Substitutions in a minibinder against histidine-tRNA ligase

The target was histidine-tRNA ligase from Bacteria candidate phyla, possibly a single domain of the enzyme.

Target sequence: MTSIITPKILKGTRDFLPQEMAKRRYVMEKIRSVFVNFGYDTIETPAIEYAETLLGKYGEEGNKLTYSFEDNGGRKIALRYDQTVPFARLVAANSSDLPMPFKRYQIDKVWRADKPAKGRYREFVQCDIDIWQF

Starting minibinder sequence: DFEENAEKVIDALEELVDLAEENNMSAKLGKNFIDLIIEEGPEIIARLLKVLELALKKGYPGASFTISFDGDYSFSISYV

All structures and binding outcomes reported here were predicted by computation, not measured.

1. The first step substituted A to Q at binder position 63 and D to N at position 72. Predicted binding was reduced, so the starting design remained the incumbent, the best design so far. Binder A63 had formed a backbone hydrogen bond with target I131, whereas loop residue D72 had only grazed target G119. The variant could not be docked reliably, leaving the cause unresolved.

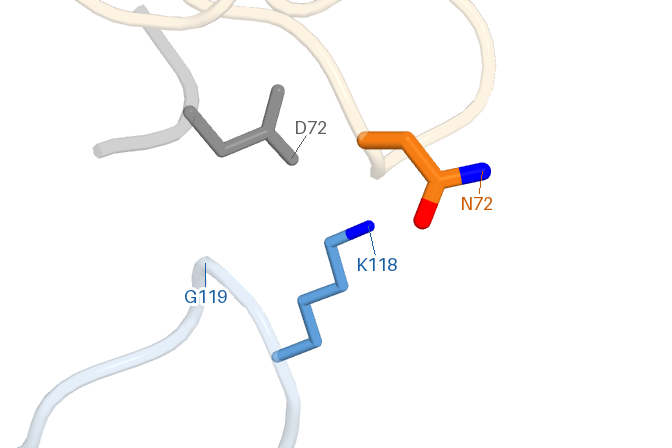
D to N at position 72, overlaid on the earlier design's pose near target K118 and G119, with the old side chain gray, the new one orange and target residues blue. These views use one predicted model apiece and draw its polar contacts as dashes; a bond that most other predictions lack is treated as absent in the text.

2. Substituting P to K at position 61 and A to T at position 63 was predicted to be strongly deleterious. These residues of the binder's second strand had paired with the backbone of target Q133 and I131, respectively. Longer or branched side chains may have disturbed that pairing, but no dependable model of the complex emerged.

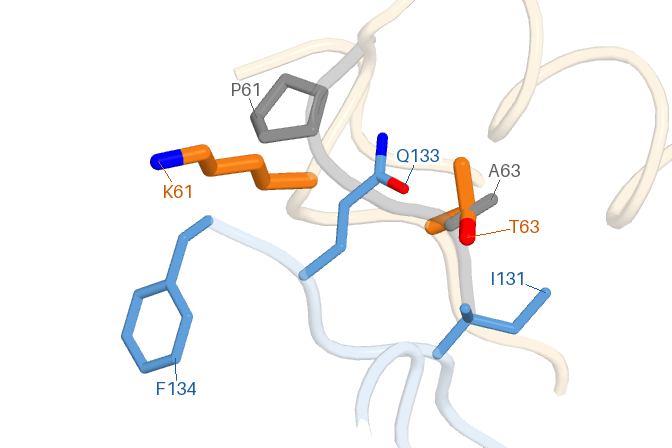
P to K at position 61 and A to T at position 63, with target I131, Q133 and F134.

3. With I to F at position 38 and V to L at position 80, predicted binding was reduced. I38, in the binder's second helix, had rested against target Y26 and K30, and V80, in its last strand, against target W132. Both replacements were larger and might have caused crowding, although the variant's placement was too uncertain to tell.

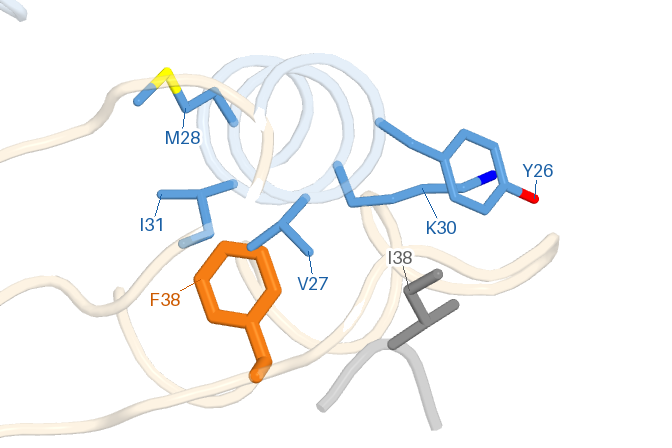
I to F at position 38, overlaid on the earlier design's pose beside target Y26, V27, M28, K30 and I31.

4. The pairing of L to V at position 49 with P to V at position 61 was predicted to be beneficial, and became the incumbent. In the binder's third helix, V49 lost target V34 but stayed against F35, F38, Y40 and I129. Binder V61 kept the backbone bond to target Q133 and added contact with W132. Valine suits a strand better than proline, and a smaller residue at 49 may have let the helix settle, but the two effects were not separated.

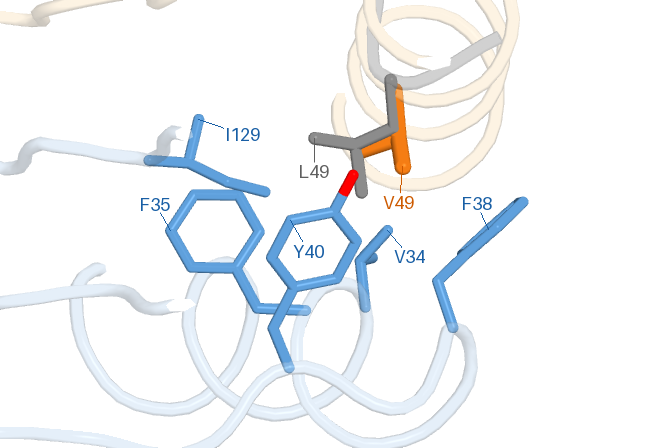
L to V at position 49, with target V34, F35, F38, Y40 and I129.

5. Predicted binding was essentially unchanged by V to S at position 61 and S to A at position 68, and the incumbent was retained. Binder S61 kept its backbone bond but lost target W132, while A68 gave up contact with target F124 and a hydrogen bond to Q126. Either these contacts mattered little, or new salt bridges from binder D70 to target R14 and R24 compensated.

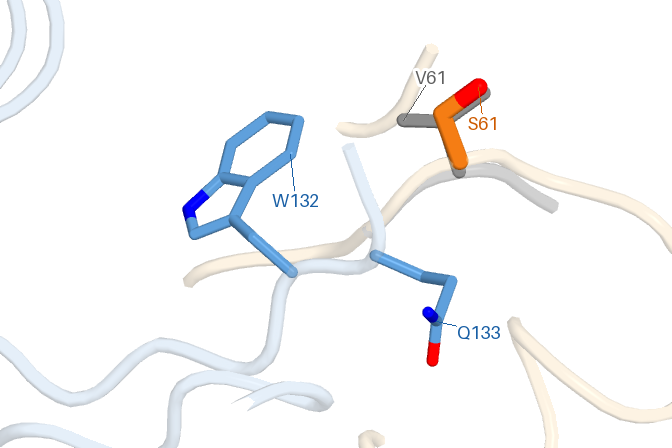
V to S at position 61, with target W132 and Q133.

6. The next step introduced E to D at position 53 and D to E at position 70. Predicted binding was improved, and both were carried forward. The shorter D53, in the binder's third helix, kept the hydrogen bond to target Y40 and the salt bridge to K103 while shedding contact with I131. In the loop, E70 traded contacts with target R120, F124 and the Y121 backbone for a salt bridge to R14 and packing against Y121. With charge conserved, a better match of side-chain length at either site was a plausible explanation.

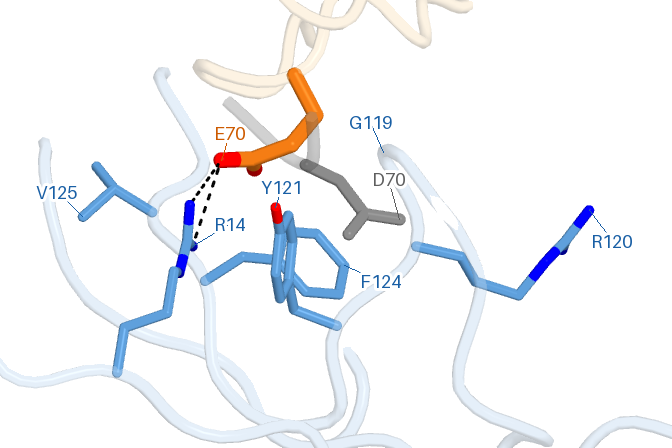
D to E at position 70, with target R14, G119, R120, Y121, F124 and V125.

7. Combining V to S at position 61 with G to I at position 62 sharply reduced predicted binding. Binder S61 retained the backbone bond to target Q133, and I62 reached W132, where glycine had only brushed I131. Because S61 had been tolerated in step 5, isoleucine was the likelier cause. Its bulk may have shifted the binder, whose helices lost contacts with target K23, K30 and I131.

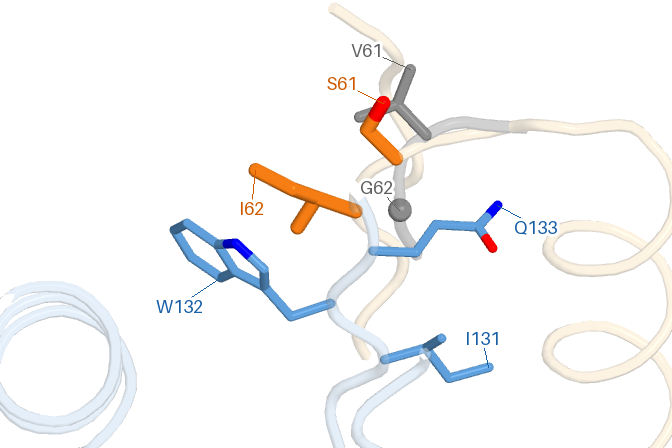
V to S at position 61 and G to I at position 62, with target I131, W132 and Q133.

8. Substitution of I to L at position 34 and L to V at position 52 was predicted to be beneficial, giving a new incumbent. In the binder's second helix, L34 added target K23 to the existing contacts with R24 and V27, and neighbouring D35 gained a salt bridge to K23. Binder V52 kept target I129 but released I131. Leucine, which favors helices, may have fitted better along the nonpolar stems of the target's basic side chains, though its contribution was not isolated.

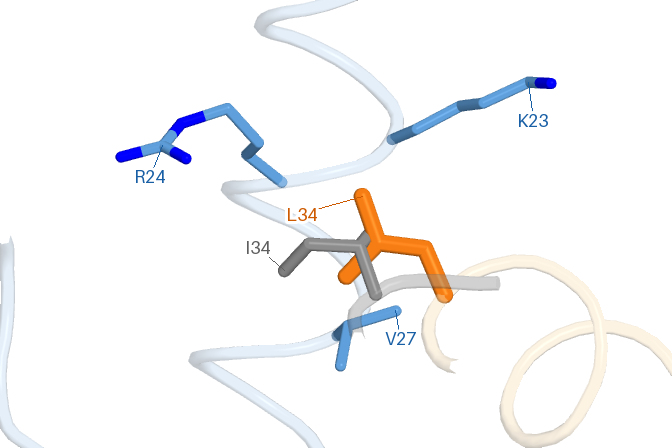
I to L at position 34, with target K23, R24 and V27.

9. A large reduction in predicted binding followed I to L at position 38 and L to A at position 56. Binder L38 held target Y26 and V27 but lost K23. In the binder's third helix, L56 had covered target P101, I131 and Q133, whereas alanine packed only against I131 and made a backbone hydrogen bond to Q133. Leaving this largely nonpolar patch less covered may have been costly.

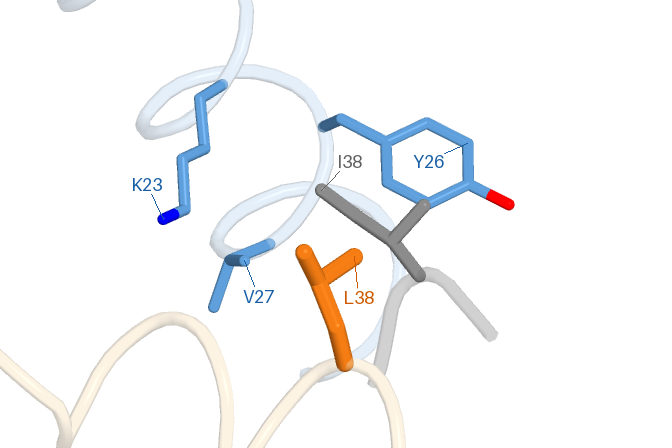
I to L at position 38, with target K23, Y26 and V27.

10. Together, I to V at position 37 and S to A at position 68 were predicted to be deleterious. V37, in the binder's second helix, still touched target V27 but no longer K30, and A68 could not hydrogen-bond to target Q126. Binder D53 also lost its salt bridge to target K103. Since A68 had been tolerated in step 5, the shortening at 37 was the more probable cause.

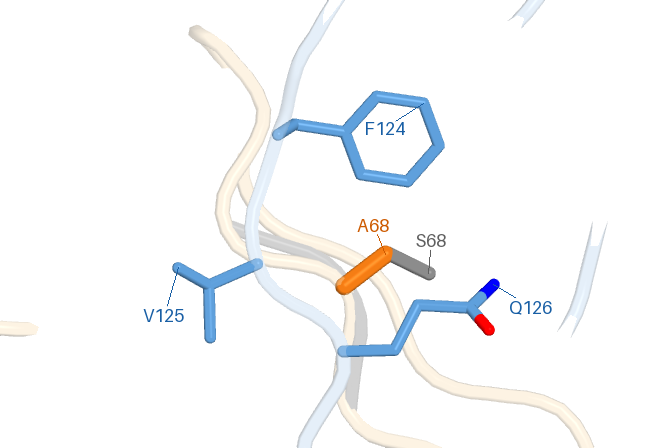
S to A at position 68, with target F124, V125 and Q126.

11. Predicted binding was greatly reduced by I to V at position 45 and T to S at position 66. In the binder's third helix, V45 packed against target I31 and V34, where isoleucine had made little contact. Binder S66 kept the hydrogen bond to target D128 but lost threonine's packing against Q126 and D128. Both substitutions removed a branch or tip carbon, which could have loosened the interface or the binder's own fold.

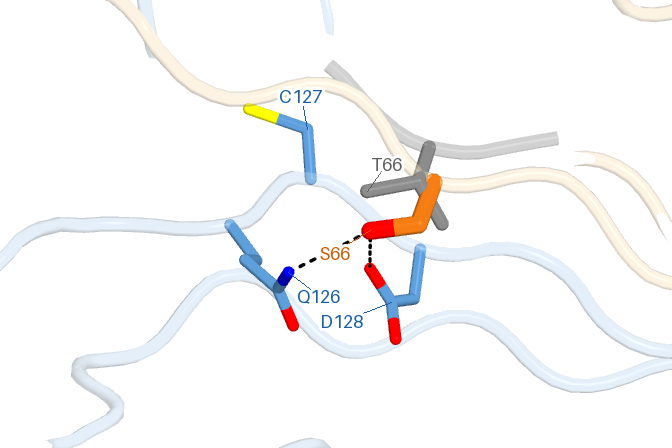
T to S at position 66, with target Q126, C127 and D128.

12. The substitutions A to G at position 63 and F to Q at position 69 were predicted to be highly deleterious. Binder F69 had nestled among target M28, I31, V125 and C127, a hydrophobic site that a polar amide would probably fill poorly. Glycine could also have made the paired strand too flexible. Neither explanation could be checked, as the complex was not modelled convincingly.

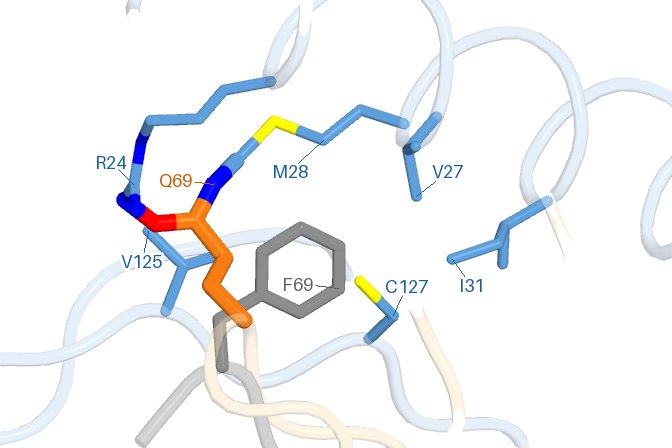
F to Q at position 69, with target R24, V27, M28, I31, V125 and C127.

13. When K to E at position 50 was combined with I to V at position 67, predicted binding was markedly reduced. Binder E50 lay against target F38 as lysine had, so its contacts revealed no penalty for the charge reversal. V67 preserved the backbone bond to target C127 but lost I31, as did binder F33. The shorter side chain may have left a gap over this hydrophobic residue.

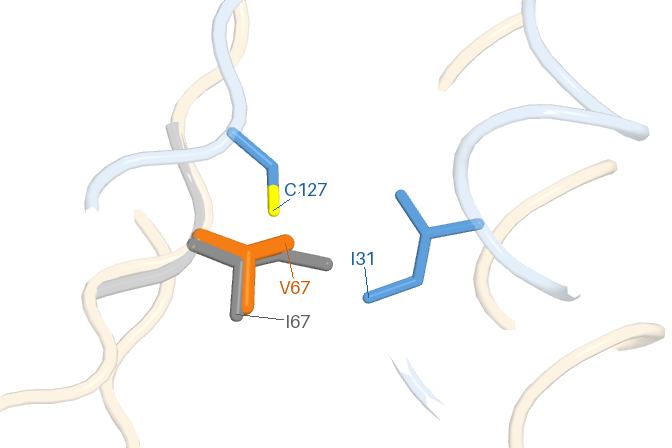
I to V at position 67, with target I31 and C127.

14. Introducing L to Y at position 56 and A to L at position 63 was predicted to be strongly deleterious. Binder Y56 still covered target P101 and I131 and now hydrogen-bonded to Q133, while L63 kept its backbone bond to I131. However, binder V61 lost its pairing with target Q133, and F65 its contact with F35. The added bulk may have pried the strand away.

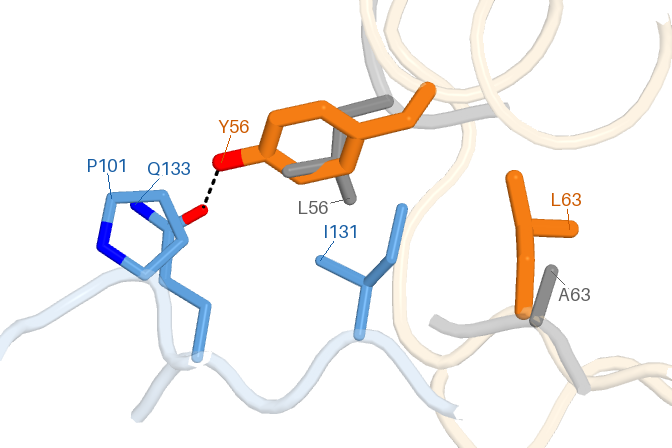
L to Y at position 56 and A to L at position 63, with target P101, I131 and Q133.

15. For A to D at position 46 and D to K at position 53, predicted binding was greatly reduced. Binder A46 had lain near target V34 and F38, a poor environment for a carboxylate. Lysine at 53 replaced the acidic partner of target K103 with a like charge. Repulsion was plausible, but the variant had no trustworthy bound structure.

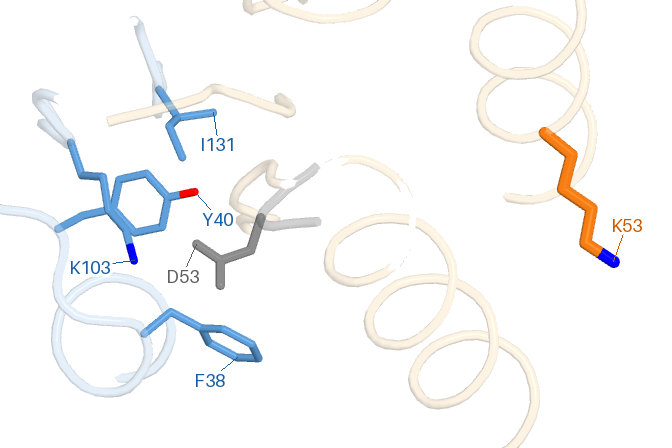
D to K at position 53, overlaid on the earlier design's pose near target F38, Y40, K103 and I131.

16. This step paired I to V at position 45 with D to N at position 53, and predicted binding was again much reduced. Binder V45 contacted target I31, V34 and F35. N53 retained the hydrogen bond to target Y40 but lost the K103 salt bridge and contact with F38. The result suggested that the charge mattered, although V45 had also accompanied the large loss in step 11.

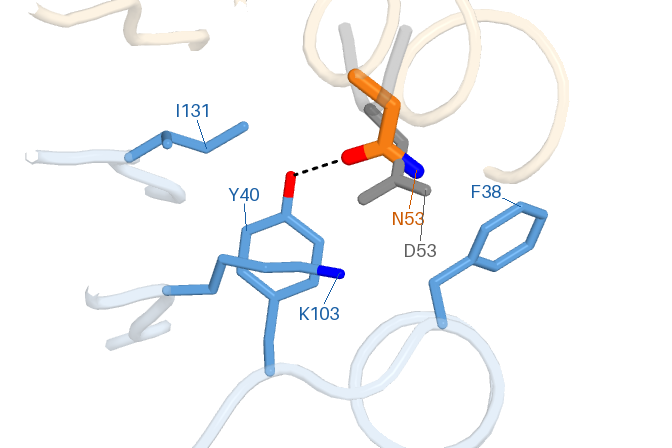
D to N at position 53, with target F38, Y40, K103 and I131.

17. Substituting A to S at position 63 and T to V at position 66 was predicted to be severely deleterious, and the binding mode became uncertain. Valine resembles threonine in shape but lacks the hydroxyl that had probably bonded to target D128. Taken with step 11, this hinted that binder position 66 needed both hydroxyl and methyl groups, although S63, at the pairing with target I131, could equally have been responsible.

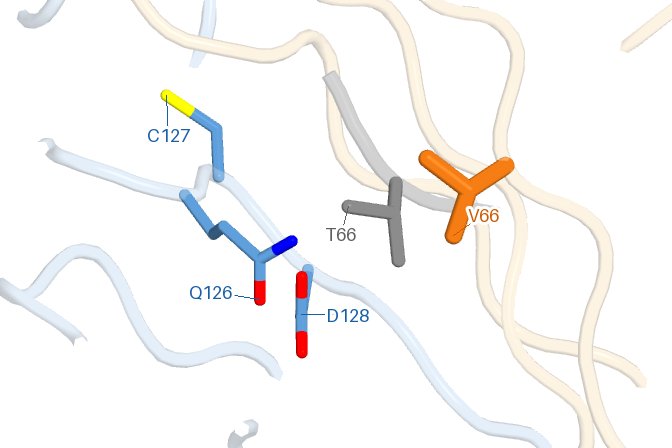
T to V at position 66, overlaid on the earlier design's pose near target Q126, C127 and D128.

18. With D to S at position 53 and L to S at position 56, predicted binding was substantially reduced. Binder S53 maintained the hydrogen bond to target Y40 but lost K103 and F38. Like alanine in step 9, S56 touched target I131 and bonded through its backbone to Q133, but left P101 uncovered. These polar bonds apparently could not replace the lost charge and hydrophobic cover.

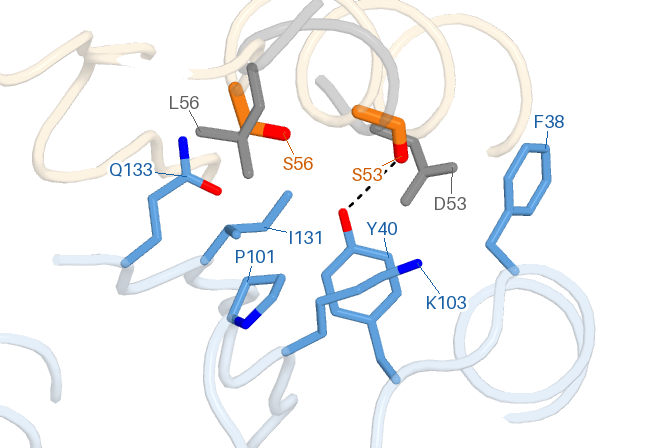
D to S at position 53 and L to S at position 56, with target F38, Y40, P101, K103, I131 and Q133.

19. The combination of G to Y at position 62 and I to H at position 67 was predicted to be highly deleterious. Binder G62 had sat close to target I131 and W132, perhaps with little room for a ring, and histidine was a polar replacement for the isoleucine against target I31. Without a credible bound model, neither could be singled out.

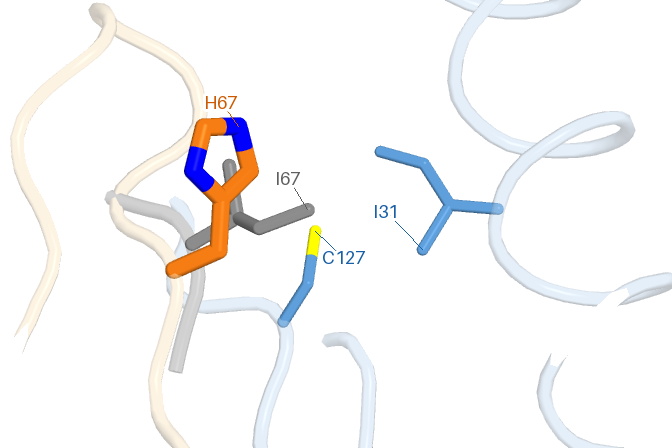
I to H at position 67, with target I31 and C127.

The best design overall was the incumbent from step 8, which combined the substitutions of steps 4, 6 and 8. Its interface was confidently modelled, and its predicted binding was greatly improved over the start.

Final minibinder sequence: DFEENAEKVIDALEELVDLAEENNMSAKLGKNFLDLIIEEGPEIIARLVKVVDLALKKGYVGASFTISFEGDYSFSISYV

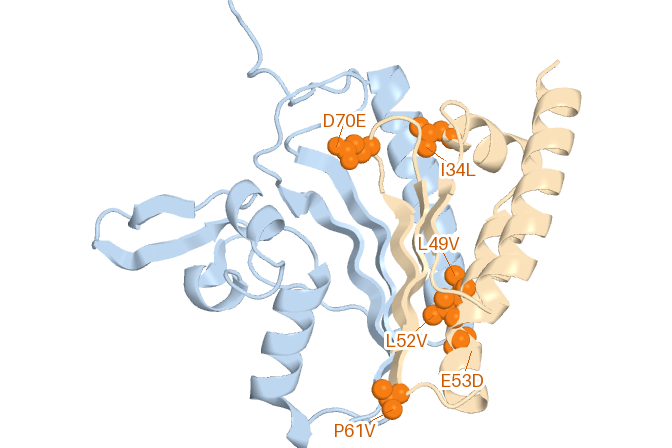
The whole final complex, with the target pale blue, the binder pale orange and side chains that differ from the start shown as orange spheres.

Because substitutions came in pairs, preferences at single positions remained inferences. The predictions favored a binder strand whose backbone paired, at positions 61, 63, 65, 67 and 69, with target Q133, I131, I129, C127 and V125. Along it, they favored glycine at 62, alanine at 63, threonine at 66 facing target D128, and large hydrophobic residues at 65, 67 and 69 against target F35, I31 and M28. Serine was tolerated at 61 and alanine at 68. Glutamate suited position 70, beside target R120 and Y121, although its salt bridge to R14 did not persist in the final model.

In the binder's helices, the predictions favored aliphatic residues at 34, 37 and 38 along target K23, Y26, V27 and K30, compact valines at 49 and 52 near target I129, and leucine at 56 over target P101 and I131. Position 53 was best served by an acid facing target K103 and Y40. The changes to avoid were those that accompanied reduced predicted binding: bulk at 62, any tested replacement of A63 or T66, shortening at 37, 45 or 67, loss of the negative charge at 53, much smaller or larger residues at 56, and polar side chains at 46, 67 or 69.